# Designing a minibinder against an archaeal YdhG-like protein

The target was a YdhG-like domain-containing protein from Archaea.

Target sequence: MADVVEEFLSNYPEEIRRISVELRKMARHTMPRAHEFLYYDAINYSLDDSPLKRVCYISPLEKYVTLGFLFGAQLDDQRHLLQGSGKRARHVKIKTLEETRNSGLKELVKAAWIHGADPIAKIKRNLGQHVAARGGTKPAPRSRHQRL

Starting binder: MTEEEFLREMRKLIPNVPREDARFFYRTARRFGEEAVEAFLRKVAEHAGDPDAGPLLHQMLYDVVEEAAAR

This is the structural model for those sequences.
Amino acid sequence: MADVVEEFLSNYPEEIRRISVELRKMARHTMPRAHEFLYYDAINYSLDDSPLKRVCYISPLEKYVTLGFLFGAQLDDQRHLLQGSGKRARHVKIKTLEETRNSGLKELVKAAWIHGADPIAKIKRNLGQHVAARGGTKPAPRSRHQRL
Amino acid sequence: MTEEEFLREMRKLIPNVPREDARFFYRTARRFGEEAVEAFLRKVAEHAGDPDAGPLLHQMLYDVVEEAAAR
């Protein structure tokens, strides 16, 4: 087994694994350019290989799978699937394999990918402004590993 | 608090936090003062029982530093 995500999922109950696999298939098809990696016991999807640019994640749990959206509050949720009340993040709890068929999930994932760069860029500009004011920093050609 | 003390507290709250992440959280918050470090730990503690706490630690940091920067 060469796929670390499949190995990670093998540690969960079979129903949870199957839900996660279906969500993963949908995420990979919807975001073919996303960087997929394990982080905090979840499958993460990011604009590059930096965890700072994650847009969504799949977190298998004992009785359900969380499909999380780091900037879910800005997403158009016409089907009213999103839960949570935080400033930015939202999620959907998926409890059955049948629930993975709701096309609203794909719509949310697509929206997260399309719009994910905007709030990330705003956060970086705000923090960069404060860093520059304190240190006079010139713009760095720093990669996806840029830290705050 | 010191970076070492912060790392110990973070590991208690989020057992799977990578050491490098914890260092990044401390050093970023510390640039905005000791109160920002303490505010971050309080926010993490409030959410440590949630299954989504780990994935959302960066969001918690952003909230804390944005609030500190607004002062």
């Amino acid at each position: 087994m060469a796929d670390v995500v499949e190995e990670f999922l093998s540690n969960y109950p079979e129903e949870i694994r199957r839900i996660s696999v279906e969500l993963r298939k949908m995420a990979r098809h919807t975001m073919p350019r996303a960087h997929e990696f394990l982080y905090y016991d979840a499958i993460n999807y990011s604009l590059d290989d930096s965890p700072l640019k994650r847009v969504c994640y799949i977190s298998p749990l004992e009785k359900y799978v969380t499909l999380g959206f780091l900037f879910g509050a800005q997403l158009d949720d016409q089907r009213h699937l999103l839960q949570g009340s935080g400033k930015r993040a939202r999620h959907v709890k998926i409890k059955t394999l049948e629930e993975t068929r709701n096309s609203g999930l794909k719509e949310l994932v697509k929206a997260a990918w399309i719009h994910g760069a905007d709030p990330i860029a705003k956060i970086k500009r705000n923090l960069g402004q404060h860093v520059a004011a304190r240190g006079g920093t010139k713009p760095a050609p720093r990669s996806r590993h840029q830290r705050l | 608090m010191t970076e070492e003390e912060f790392l110990r507290e973070m590991r208690k709250l989020i057992p799977n936090v990578p050491r490098e992440d914890a260092r990044f959280f401390y050093r970023t918050a510390r640039r905005f003062g000791e109160e920002a470090v303490e505010a971050f730990l309080r926010k993490v503690a409030e959410h440590a029982g949630d299954p989504d706490a780990g994935p959302l630690l960066h969001q918690m940091l952003y909230d804390v530093v944005e609030e500190a920067a607004a002062r």

All structures and outcomes here came from computation, and none was checked by experiment.

## Around the target's Tyr39 and Tyr40

The D21L/G54V/A69T variant seemed, by prediction, to have far lower affinity than the starting design. No reliable pose emerged. The binder's Asp21 had hydrogen-bonded to the target's Tyr39 and Tyr40, which a leucine side chain cannot do. But Gly54 had grazed Tyr40 and Ala69 had rested on the target's His130, so added bulk at either spot could also have been responsible.

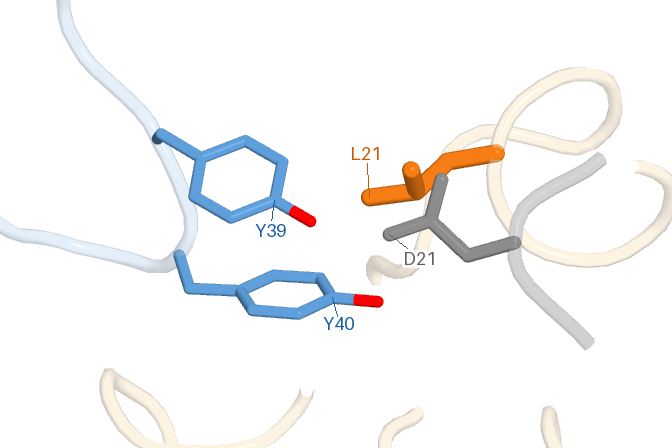
D21L beside the target's Tyr39 and Tyr40, with the old side chain gray, the new one orange and target residues blue. The close-ups each come from a single predicted structure, whose polar contacts are dashed; the text goes by what most predictions agree on, which may be fewer bonds.

Against the target, V17I made for an essentially unchanged binder in the model, and the starting design stayed the running best. Valine and isoleucine both lay against Tyr40 from this binder loop, and the extra carbon apparently added little.

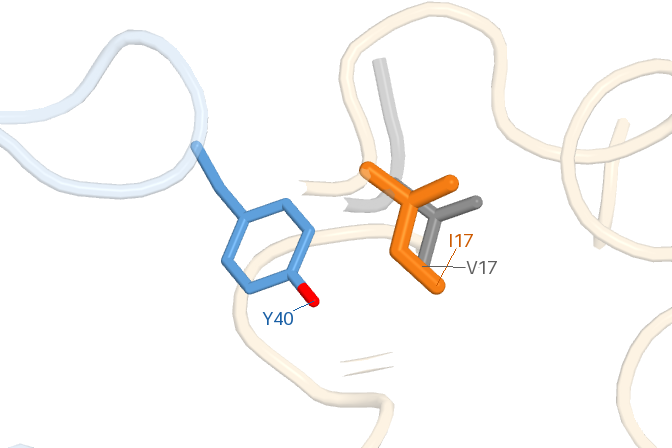
V17I with the target's Tyr40.

The binder was next altered by P18I/D52Q/E66N. Its predicted grip tightened, making this the running best. In a shifted pose, Ile18 packed against both target tyrosines, where proline had reached only Tyr40, and added a backbone hydrogen bond to Tyr40. Gln52 kept the aspartate's hydrogen bond to the target's Tyr57 and also touched its Thr66, while Asn66 gave up the glutamate's salt bridges to the target's Lys87 and Arg88. The new loop contacts may have outweighed that loss, though no mutation was tested alone.

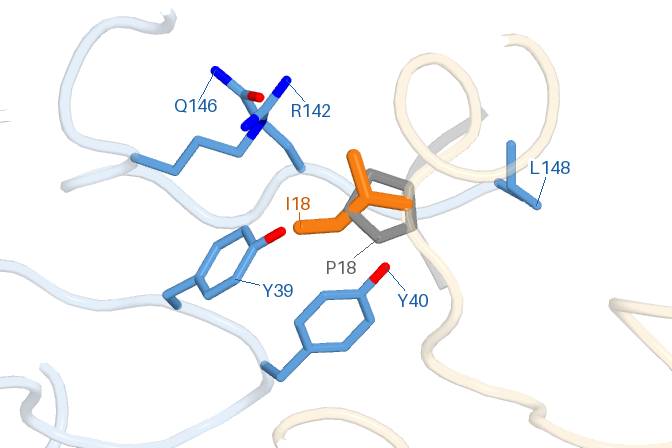
P18I with the target's Tyr39, Tyr40, Arg142, Gln146 and Leu148, the old binder superposed on the new pose.

## The binder's last helix and the target's Lys87 and Arg88

For D63E, the affinity prediction was a steep decline from the running best. The binder's Asp63 had formed salt bridges with both Lys87 and Arg88, whereas glutamate bridged only Arg88 and simply leaned on Lys87. The binder's Gln59 also lost its hydrogen bond to Arg88. Since the charge was unchanged, I suspect the carboxylate had to sit at aspartate's shorter reach.

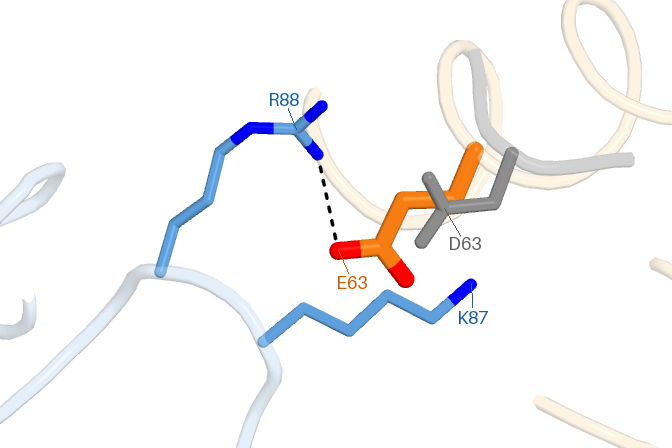
D63E with the target's Lys87 and Arg88.

As I read the prediction, R19I/Q59W/Y62H was a heavy loss for binding. The pose moved, and Trp59 settled against the target's Leu52, Leu70, Phe71 and Ile123, sacrificing the glutamine's hydrogen bonds to Arg88 and the Leu70 backbone. His62 kept Ile123 but lost the tyrosine's hold on the target's Asn126 and Leu127, and Ile19 lost the arginine's contact with the target's Leu148. The new hydrophobic packing apparently could not repay these combined losses.

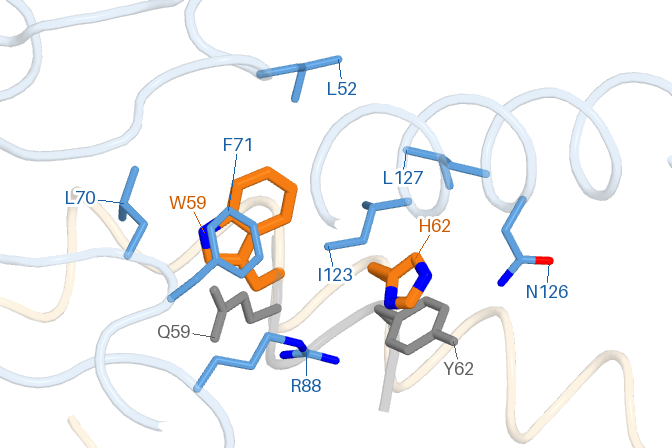
Q59W and Y62H with the target's Leu52, Leu70, Phe71, Arg88, Ile123, Asn126 and Leu127.

As for A22F/P55M/D63M, the binder ended up with much weaker predicted binding. There was no trustworthy pose to inspect. The binder's Ala22 had only brushed Leu148, but Pro55 had nestled against Tyr40 and Tyr57, and both became bulkier. Methionine at 63 could form neither salt bridge, a plausible contributor given D63E.

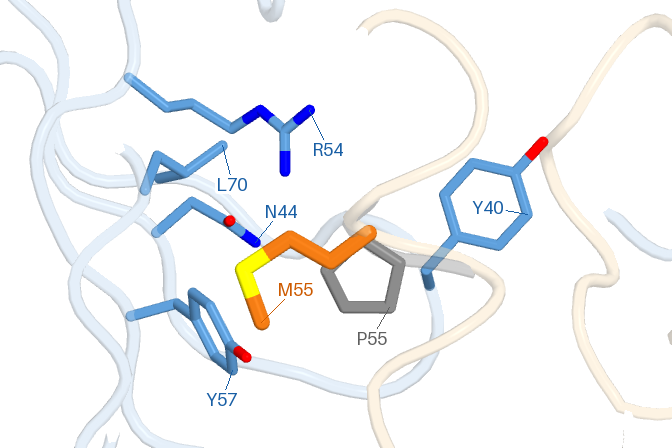
P55M with the target's Tyr40, Asn44, Arg54, Tyr57 and Leu70, the variant superposed on the earlier pose.

The R19H/D63A/V65L variant's computed affinity appeared far below that of the running best. In an altered pose, Leu65 gained packing against Leu127, but His19 let go of Leu148 and Ala63 scarcely reached Arg88. The Gln59 bond to Arg88 disappeared again, suggesting that Asp63 helped organize this polar cluster.

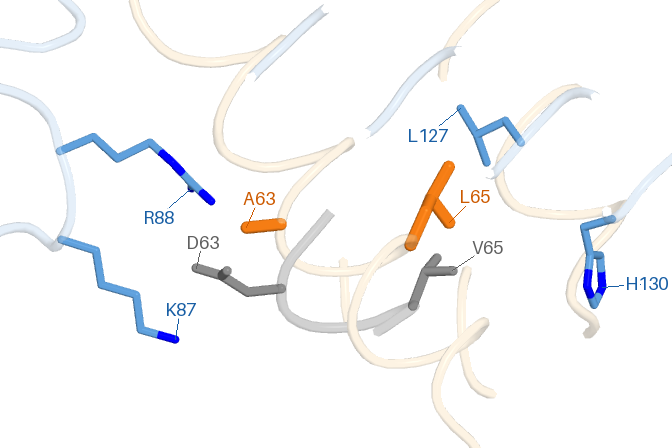
D63A and V65L with the target's Lys87, Arg88, Leu127 and His130.

## The flanks, from the target's Leu127 to its Asp41

F24Y made for a better binder in the prediction and was carried forward. On the binder's second helix, Phe24 had packed against the target's Val131, yet tyrosine only skimmed Leu127 and Pro139, so its own contacts did not explain the gain. The benefit may have been indirect, as the binder's Phe32, Asp63 and Val65 picked up packing against the target's Arg134, Lys87 and His130, respectively.

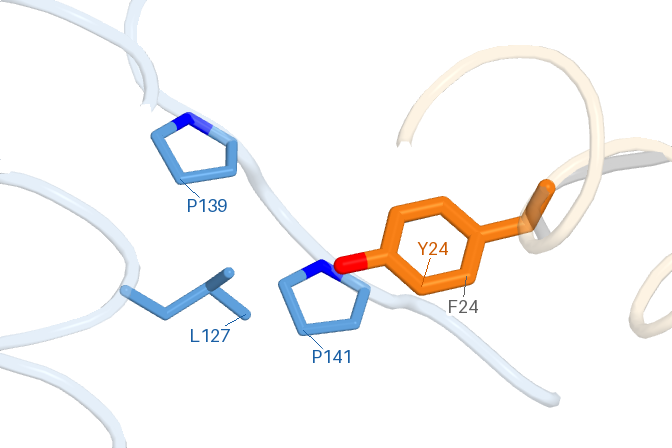
F24Y with the target's Leu127, Pro139 and Pro141, the old binder superposed on the new pose.

The binder was then changed by N16D, and its modelled grip loosened sharply. Its loop residue Asn16 had hydrogen-bonded to the target's Asp41, and aspartate put two negative charges side by side. Repulsion probably drove the accompanying change of pose, in which Phe32 and Val65 came away from His130.

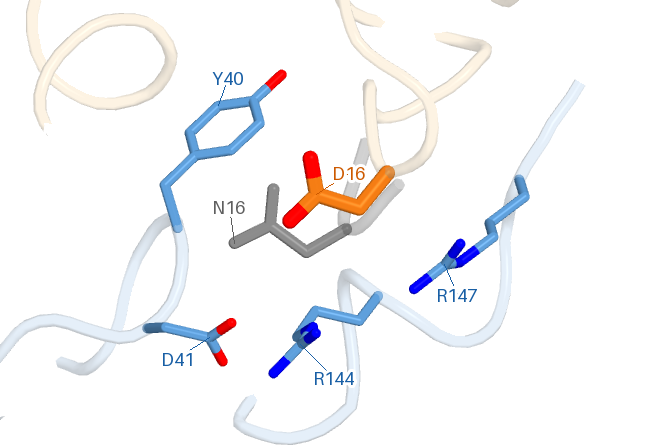
N16D with the target's Tyr40, Asp41, Arg144 and Arg147.

## The target's strands around Tyr57

For P51M/Q52I/N66L, the predicted affinity fell well below the running best. Met51 lay on the target's Leu61 as proline had, but Ile52 exchanged the hydrogen bond to Tyr57 for packing against the target's Thr66 and His91. Leu66 likewise traded a hydrogen bond that Asn66 had by then made to His130 for packing on Asn126 and Leu127. Hydrophobic contact seemed a poor substitute for these polar links, although the blame could not be divided.

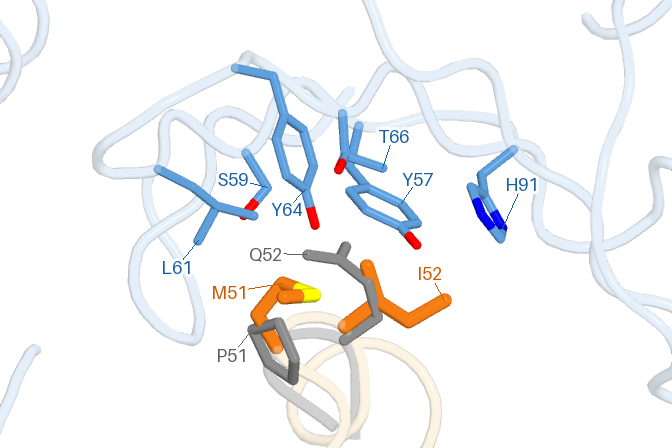
Q52I and P51M with the target's Tyr57, Ser59, Leu61, Tyr64, Thr66 and His91.

To my eye, R31A/Q52Y/D63G was a major loss for computed binding. Ala31 gave up the arginine's packing on Val131, Tyr52 made only glancing contacts where glutamine had hydrogen-bonded, and Gly63 lost both salt bridges. Any of these could have mattered, though D63E had already shown how sensitive position 63 was.

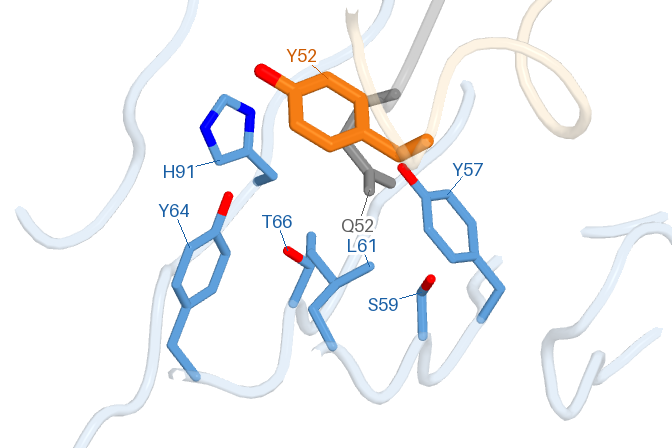
Q52Y with the target's Tyr57, Ser59, Leu61, Tyr64, Thr66 and His91.

With V37I/P55V/N66D, the binder came out binding better in the model and became the running best. Asp66 restored salt bridges to Lys87 and Arg88, setting a second carboxylate against that basic loop. Val55 kept the proline's packing on Tyr57 and backbone hydrogen bond to the target's Arg54, but left Tyr40. Position 37 made no lasting target contact before or after. The pose also shifted, moving Gln52 from Tyr57 toward the target's Ser59 and Leu61. The added charge was the likeliest benefit, but it was not isolated.

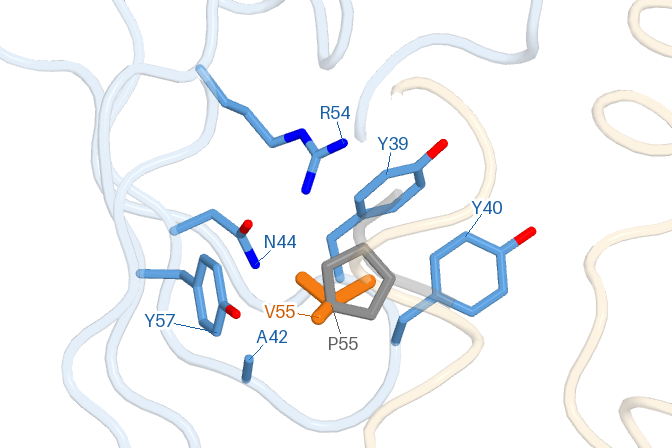
P55V with the target's Tyr39, Tyr40, Ala42, Asn44, Arg54 and Tyr57.

## The binder's last helix and the loop at 16 to 18

The N16Q/R19L/D66G variant seemed to have a much lower predicted affinity than the running best. No dependable pose was found. Position 19 had by then lost steady contact with the target, so suspicion fell on lengthening the partner of Asp41 and on Gly66, which removed the salt bridges and may have destabilized its helix.

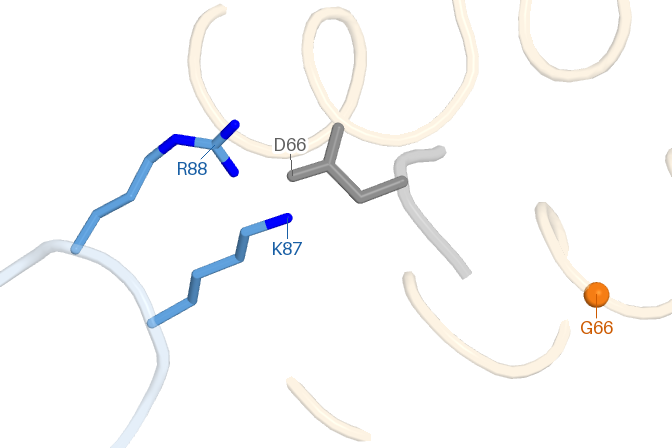
D66G with the target's Lys87 and Arg88, the variant superposed on the earlier pose.

V55A made for a worse binder by prediction. Alanine retained both the backbone bond to Arg54 and the contact with Tyr57, so the contacts offered little explanation. Gln52 lost a hydrogen bond to Ser59, and the smaller side chain perhaps covered the Tyr57 ring less fully.

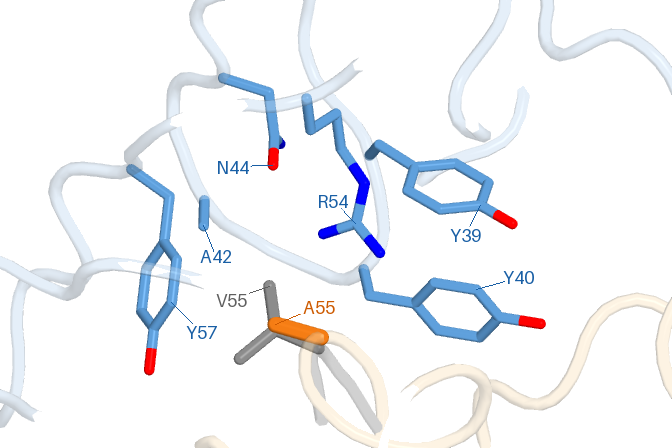
V55A with the target's Tyr39, Tyr40, Ala42, Asn44, Arg54 and Tyr57.

The running best was altered by I18M/R19K/E20Q. Its computed grip stayed about the same, and the mutations were not kept. Met18 reproduced the isoleucine's packing on both tyrosines and its backbone bond, while positions 19 and 20 had no steady partner in either design.

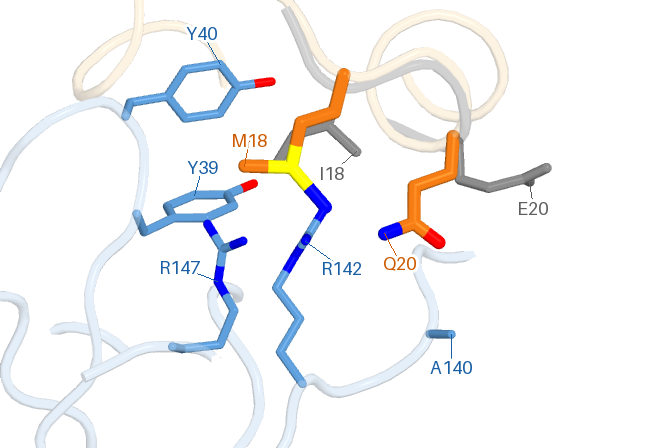
I18M and E20Q with the target's Tyr39, Tyr40, Ala140, Arg142 and Arg147.

For I18L, predicted affinity showed no real departure from the running best, which stayed in place. Leucine made the same contacts as isoleucine, suggesting that the exact shape mattered little. This variant and the previous one both lost the Gln52 bond to Ser59 without evident cost, so that loss alone was unlikely to explain V55A.

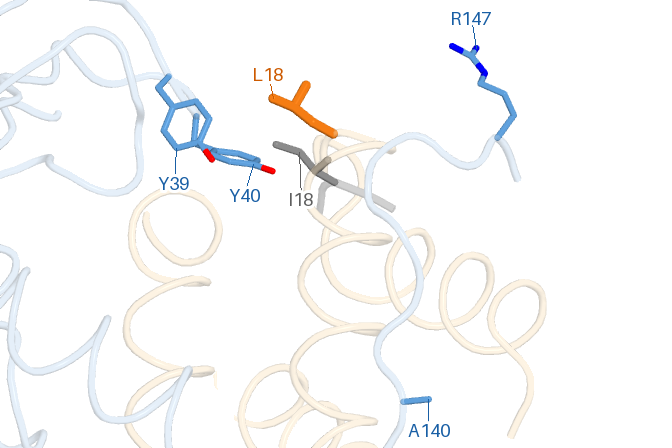
I18L with the target's Tyr39, Tyr40, Ala140 and Arg147.

## What the target wanted

The best design carried P18I/F24Y/V37I/D52Q/P55V/E66D relative to the start. It was predicted to bind far better, through a confidently modelled interface.

Final binder: MTEEEFLREMRKLIPNVIREDARYFYRTARRFGEEAIEAFLRKVAEHAGDPQAGVLLHQMLYDVVDEAAAR

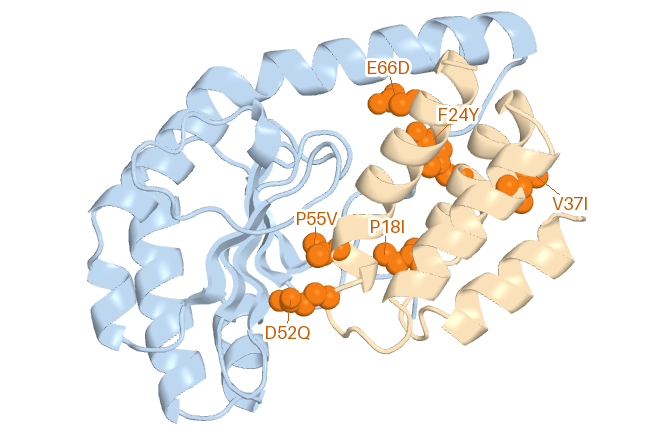
The final complex, with the target pale blue, the binder pale orange and side chains that differ from the start as orange spheres.

The predictions favored short acidic side chains facing the target's Lys87 and Arg88: aspartate at binder position 63 and, less certainly, at 66. At the target's Tyr39 and Tyr40 they favored a hydrophobic residue at 18, with isoleucine, leucine and methionine about equal, beside a neutral Asn16 bonding to Asp41. Valine did better than alanine at 55, over Tyr57. Tyrosine beat phenylalanine at 24, and in the final model it packed against the target's Thr137, Lys138 and Pro139.

On weaker evidence, from combined mutations, the models favored keeping the binder's hydrogen bonders Asp21, Gln52 and Gln59, along with Arg31 and Tyr62 against the target helix running through Ile123 and Val131. They argued against a negative charge beside Asp41, any of the tested replacements for Asp63, and trading hydrogen bonds for hydrophobic bulk.